Changing a Minibinder Against Peptidoglycan-Associated Lipoprotein

The target was peptidoglycan-associated lipoprotein from Chlorobium sp.: MKTLKPLLRTLVIPGMFLLGACSCKDEVIIVPQPIPQPAPKPLPPPPPPPAPAPKPAPVIQIGDMLFDFNKSDIRKDAIVSLDNIVLWMNEHPNQNVVIEAHSDSIGTREYNLALGHRRANSAKAYLVNHGINPDRLKTVSYGKEKPFVVGDSEQARAQNRRVHFVLE

The starting binder had 84 residues: NIVEDLVSYLGGAVFRVYQALDEAIRKGDMRTIRILSVIVAELIEQSDEAIEVAKREGDPMGLEHLQNLRDMLREIRDTLNALQ

Computed backbone of the complex, before any changes:
């Protein structure tokens, strides 16, 4: 009987399958017991990322900000943009905002998805720390799948290291 | 190459953990919070091993990516500990 593992679909079988757990000796599991194996050198592949939800058109952007290569810390020049977003959201208390993260083309797809999420969360944390209710904020990471600027130059990559703030 | 494969694996795992954590927090799903704590602890150990592989291979960009992924996992662990 083939049964999909429901836990986050990114995980297979708890405990006994994960590399660290396999160094413990045994055993009693529901599935047929494989012979215990040494921890594999290549890690198992993660499941594919989910497809992004379609965005309605038109998109209303109320701000954006840039990041340095491989960084998710908020640059000093981005503070003015974030403070303006806080003021705007306080003046429009019924509006919700989506924080959409892009990345440049350097690195794997999966790394850039994770980095984009961290960048969006850094921006969210700033807004929440300055009084914005977190229920008004959603984060989306596109990784490098939806570049803001097409191209492989450093100028294009710098422009793609961005998040932008759009009305929901 | 092996370092790129490790970056891809851990990057995907970190991204999926972020998504699961965001959902679990929204729903107040403490069962998922507890499961994520176990998974993140193991992923941190795997990231430590991957960092050593990248050092032996002499891949400075892959090393930086793996170090960033380990930092993300440590931040997630700290968040999970605070929720419990």
């Amino acid at each position: 009987m083939k049964t999909l593992k429901p836990l986050l679909r990114t995980l297979v079988i708890p405990g006994m399958f994960l590399l660290g757990a396999c160094s413990c000796k045994d055993e009693v599991i529901i599935v047929p017991q494989p012979i215990p194996q040494p921890a594999p050198k290549p890690l198992p592949p993660p499941p594919p990322p989910p497809a992004p939800a379609p965005k309605p058109a038109p998109v209303i952007q109320i701000g954006d900000m840039l990041f340095d290569f491989n960084k998710s810390d908020i640059r000093k020049d981005a503070i003015v943009s974030l403070d303006n977003i806080v003021l705007w959201m306080n003046e429009h208390p019924n509006q919700n905002v989506v924080i959409e993260a892009h990345s440049d083309s350097i690195g794997t797809r999966e790394y850039n998805l994770a980095l984009g999420h961290r960048r969006a969360n850094s921006a969210k944390a700033y807004l929440v720390n300055h009084g914005i209710n977190p229920d008004r904020l959603k984060t989306v990471s596109y990784g490098k799948e939806k570049p803001f600027v097409v191209g492989d130059s450093e100028q294009a990559r710098a422009q793609n290291r961005r998040v932008h703030f759009v009305l929901e | 190459n092996i370092v790129e494969d490790l970056v891809s694996y851990l990057g995907g795992a970190v991204f999926r953990v972020y998504q699961a954590l965001d959902e679990a927090i929204r729903k107040g799903d403490m069962r998922t919070i507890r499961i994520l704590s176990v998974i993140v602890a193991e992923l941190i150990e795997q990231s430590d091993e991957a960092i050593e592989v990248a050092k032996r291979e002499g891949d400075p960009m892959g090393l930086e990516h793996l170090q960033n992924l380990r930092d993300m996992l440590r931040e997630i662990r700290d968040t999970l500990n605070a929720l419990q």

The site centered on a helical stretch of the target, from Glu110 to Asn121, with loop residues such as Asn70 and Thr108 alongside. The binder faced it with its first and third helices. All structures and binding effects here were computed, not measured. Each design was compared with its parent, the best design up to that point.

Let's talk about H65D. It was predicted to hurt binding badly. His65, on the binder's third helix, had hydrogen-bonded to the target's Asn70 and rested against Tyr111. With aspartate, no reliable binding arrangement emerged, perhaps because a short, charged group could not replace the ring.

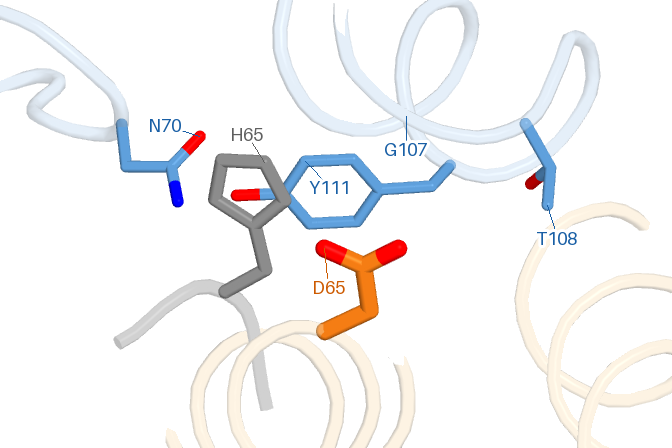
H65D near the target's Asn70 and Tyr111, with the old side chain gray, the new one orange and target residues blue. Only one of the repeated predictions is pictured each time, with dashes for its possible hydrogen bonds; the text counts only contacts that most of the models share.

Through G11T, predicted affinity fell sharply. Gly11, on the first helix, had only grazed the target's Glu110, Tyr111 and Ala114. Threonine left the binder's placement uncertain, suggesting too little room for a branched side chain.

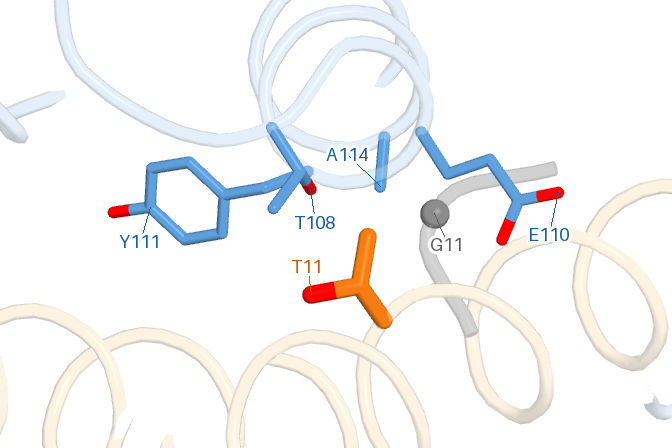
G11T beside the target's Glu110, Tyr111 and Ala114.

Versus the parent, E75I was expected to bind far worse. The binder's Glu75, on the third helix, had formed a salt bridge with the target's Arg118. Isoleucine has no charge to offer, which may explain why the complex could not be modelled convincingly.

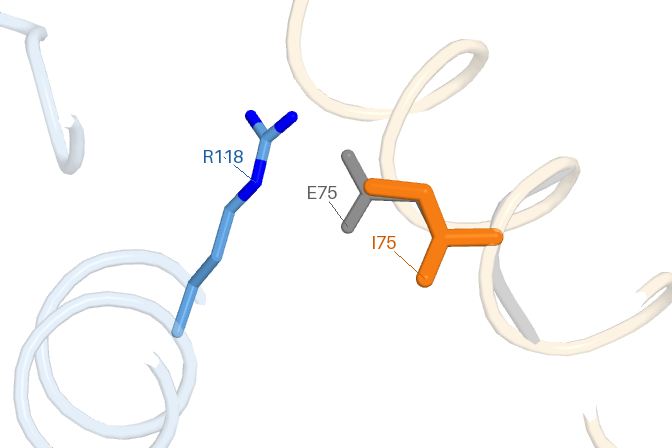
E75I laid onto the parent's pose, by the target's Arg118.

Consider E64V. It greatly weakened predicted binding. Glu64, also on the binder's third helix, had hydrogen-bonded to the target's Asn70. Valine's side chain cannot do that, and no dependable pose was found.

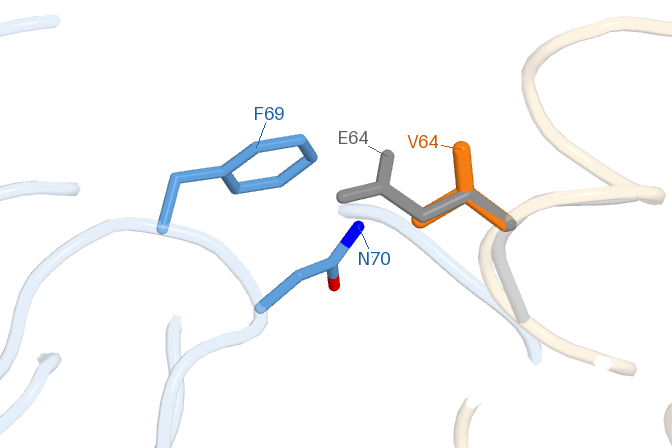
E64V laid onto the parent's pose, near the target's Phe69 and Asn70.

With L10R, computed affinity dropped steeply. Leu10, on the binder's first helix, had no lasting contact with the target, and the variant had no clear docking position. The contacts did not explain this, though arginine may have disturbed the binder's own packing.

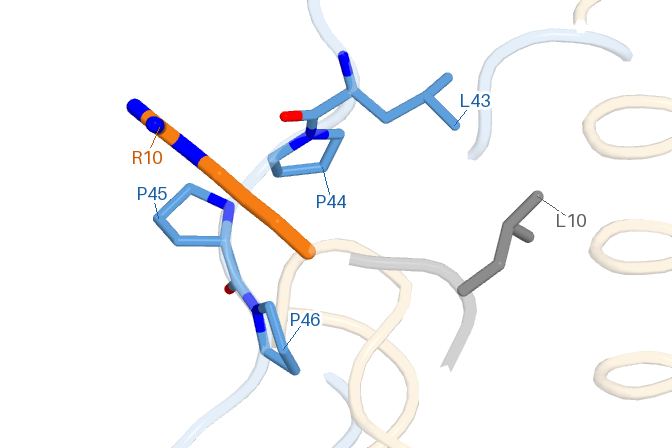
L10R laid onto the parent's pose, near the target's Leu43 to Pro46.

Against the parent, N68R was predicted to bind much worse. Asn68, on the binder's third helix, had hydrogen-bonded to the target's Tyr111 and the backbone of Asn70. Arginine gave no trustworthy complex and was probably too long to make those bonds.

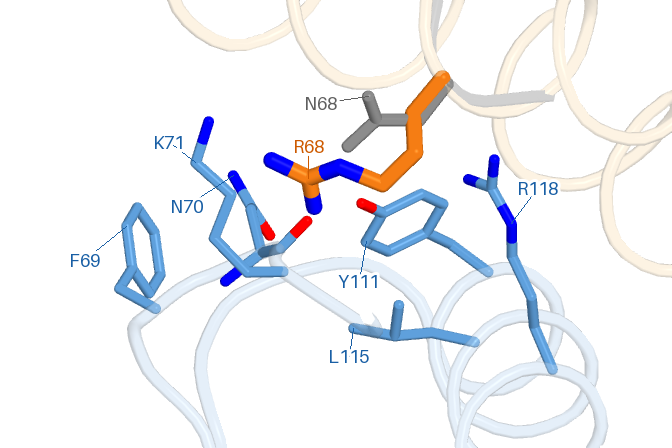
N68R laid onto the parent's pose, near the target's Asn70, Tyr111 and Arg118.

Now take M72D. It did great harm to modelled binding. Met72, on the binder's third helix, had lain against the target's Ala114, Leu115 and Arg118. In a shifted pose, aspartate still touched Arg118 and formed a salt bridge with it, but lost the other two. The charge pair apparently could not repay the lost hydrophobic packing.

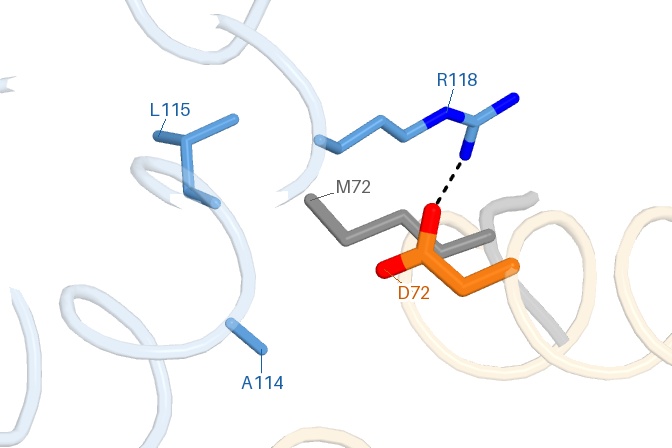
M72D by the target's Ala114, Leu115 and Arg118.

S8L sent predicted affinity far down. Ser8, on the binder's first helix, had hydrogen-bonded to the target's Glu110, whereas leucine merely brushed Glu110 and Thr108. The binder moved, and its Val7 came away from Thr108. A small polar group seemed to suit this spot better.

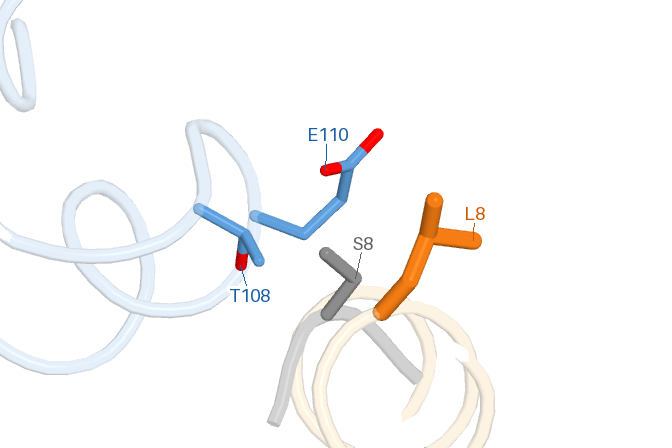
S8L next to the target's Thr108 and Glu110.

Relative to the parent, F15R was expected to bind worse. Phe15, on the first helix, had pressed against the target's Leu113 and His117. Arginine kept those contacts and added a salt bridge to Glu110, but the pose shifted and the binder's Ser8 lost its hydrogen bond to that same glutamate. The new interaction may thus have come at the cost of an existing one.

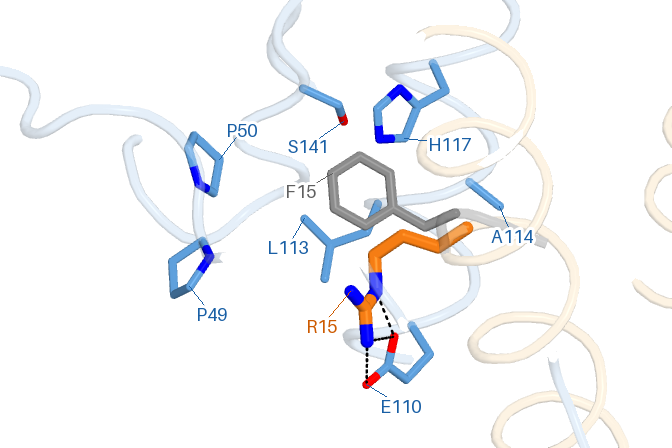
F15R among the target's Glu110, Leu113 and His117.

Let's turn to M72N. It severely impaired predicted binding. Where the binder's methionine had covered the target's Ala114, Leu115 and Arg118, asparagine produced no credible pose. Since asparagine is neutral, aspartate's charge was probably not the whole problem earlier: both are short and polar.

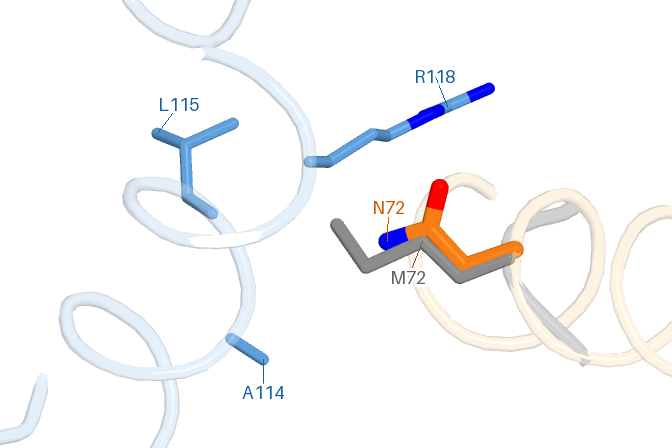
M72N laid onto the parent's pose, by the target's Ala114, Leu115 and Arg118.

Through N68Y, computed affinity fell a long way. Tyrosine replaced the binder's link to the target's Tyr111 and Asn70 backbone, and the docking became uncertain. Its hydroxyl can hydrogen-bond, but at the tip of a bulky ring it probably could not sit where the amide had.

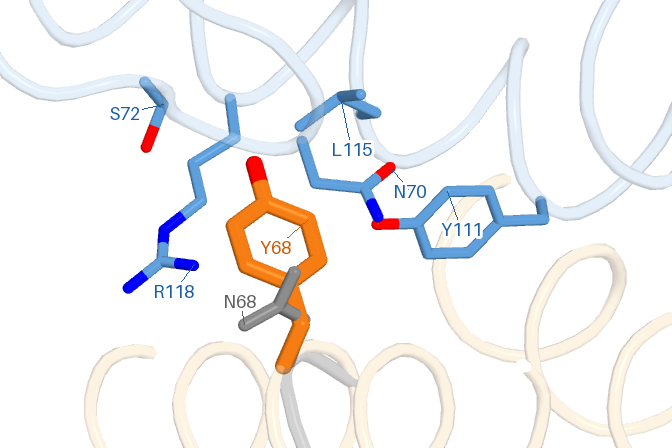
N68Y laid onto the parent's pose, near the target's Asn70 and Tyr111.

Versus the parent, E64H was predicted to bind far worse, with no well-defined complex. Histidine, unlike valine, could in principle have kept a hydrogen bond to the target's Asn70. This suggested that glutamate's reach or charge mattered, beyond polarity alone.

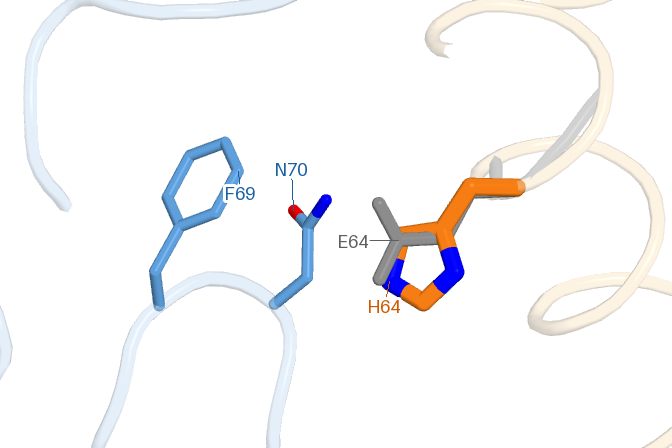
E64H laid onto the parent's pose, near the target's Phe69 and Asn70.

Consider L69K. It was very damaging to modelled binding. Leu69, on the binder's third helix, had nestled against the target's Tyr111. Lysine left the arrangement unresolved, plausibly because it brought a charge into a hydrophobic contact.

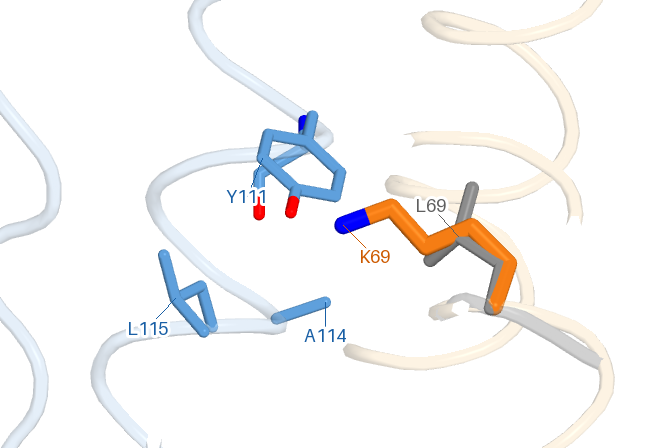
L69K laid onto the parent's pose, near the target's Tyr111, Ala114 and Leu115.

With N81D, predicted affinity rose. Position 81 lay near the end of the binder's third helix, and neither asparagine nor aspartate held a contact with the target. The pose shifted, but the contacts offered no explanation for the gain. This design became the parent.

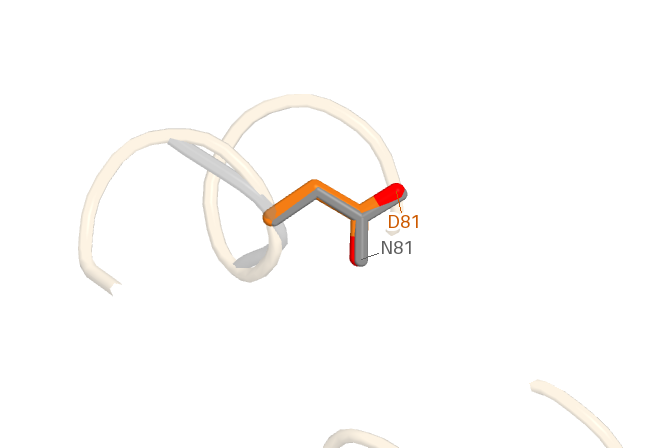
N81D with the old binder laid onto the new pose and no target residue close enough to draw.

Against that new parent, N68K was expected to bind much worse. The binder's Asn68 had bonded to the target's Tyr111 and Asn70 backbone, while lysine yielded no reliable pose. Like arginine and tyrosine, it is longer than asparagine, again pointing to a need for a compact polar group.

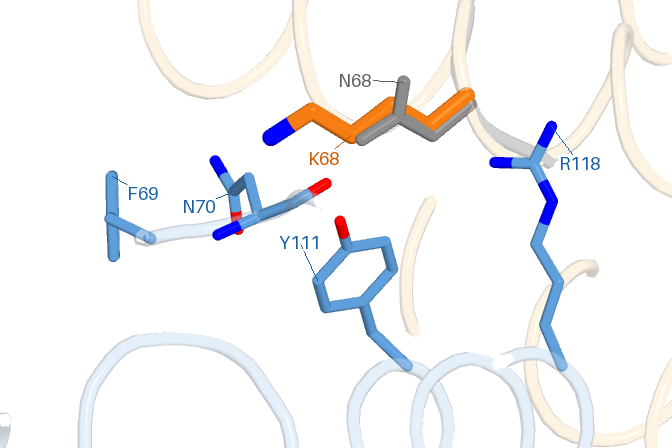
N68K laid onto the parent's pose, near the target's Asn70, Tyr111 and Arg118.

Now take E42R. It helped predicted binding. The change reversed a charge on the binder's second helix, where neither side chain kept steady contact with the target. The pose moved again, and any benefit was presumably indirect. The change was carried forward, making E42R+N81D the parent.

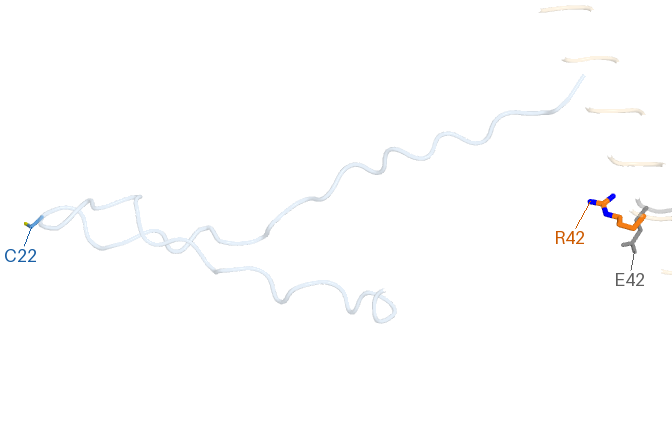
E42R with the target's Cys22.

Through L69I, computed affinity held about steady. The binder shifted, but isoleucine leaned on the target's Tyr111 as leucine had. Unlike lysine, it preserved the hydrophobic character, which probably sufficed. The parent stayed.

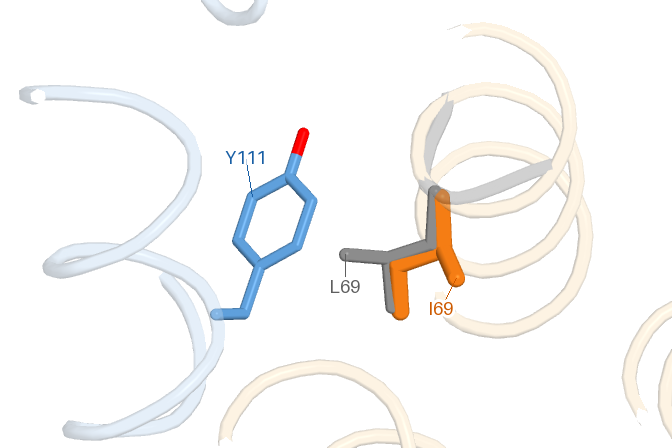
L69I by the target's Tyr111, with the old binder laid onto the new pose.

Versus the parent, L69V was predicted to bind about equally well. The smaller valine still reached the target's Tyr111, and in the shifted pose the binder's Asn68 also packed against that ring. Hydrophobicity seemed to matter more here than exact shape. The change was not kept.

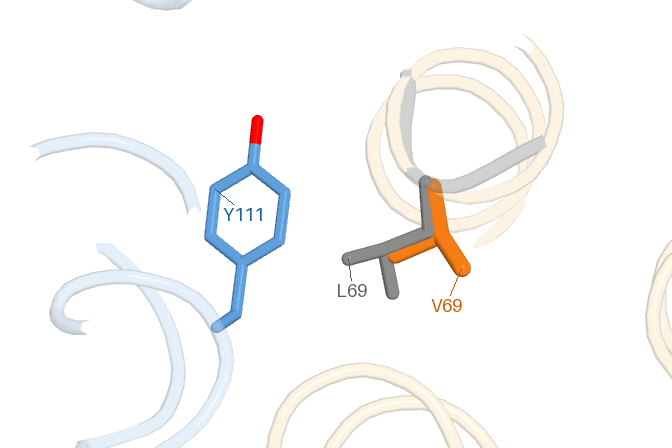
L69V by the target's Tyr111, with the old binder laid onto the new pose.

The best design overall was E42R+N81D, predicted to bind far better than the start: NIVEDLVSYLGGAVFRVYQALDEAIRKGDMRTIRILSVIVARLIEQSDEAIEVAKREGDPMGLEHLQNLRDMLREIRDTLDALQ

Its interface was modelled with confidence and retained most of the original contacts. The binder's Asp22 now hydrogen-bonded to the target's His117 and Thr139, its Met61 lay on Phe69 instead of Ile106, and its Tyr9 no longer rested on Pro45. These differences could not be assigned to either change alone.

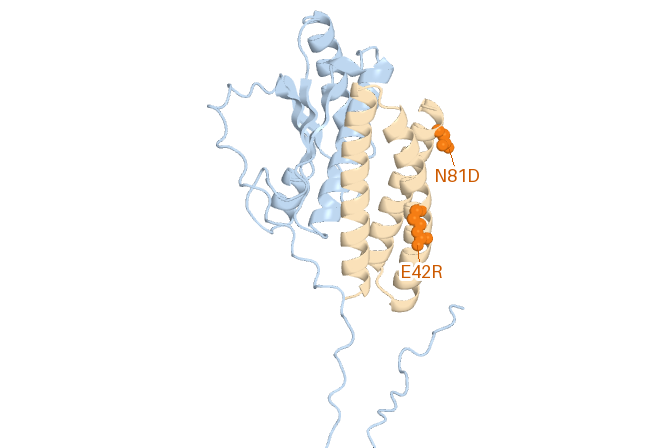
The final complex, with the target pale blue, the binder pale orange and the changed side chains as orange spheres.

So what did this target want? On the binder's third helix, the predictions favored Glu64, His65 and a compact Asn68 to hydrogen-bond around the target's Asn70 and Tyr111. They favored leucine, isoleucine or valine at 69 against Tyr111, a long hydrophobic Met72 across Ala114 and Leu115, and an acidic Glu75 opposite Arg118. On the first helix, they favored a small polar Ser8 facing Glu110, glycine at 11, and hydrophobic residues at 10 and 15. The binder's Val7, Val14, Tyr18, Asp22 and Met61 also contributed contacts but were never varied.

The predictions disfavored added bulk at binder positions 8, 11 and 68, short polar groups at 72, positive charge at 10, 15 and 69, and giving up an existing interaction for a new salt bridge. They favored leaving the contact residues largely as they were, with Arg42 and Asp81 outside the direct interface.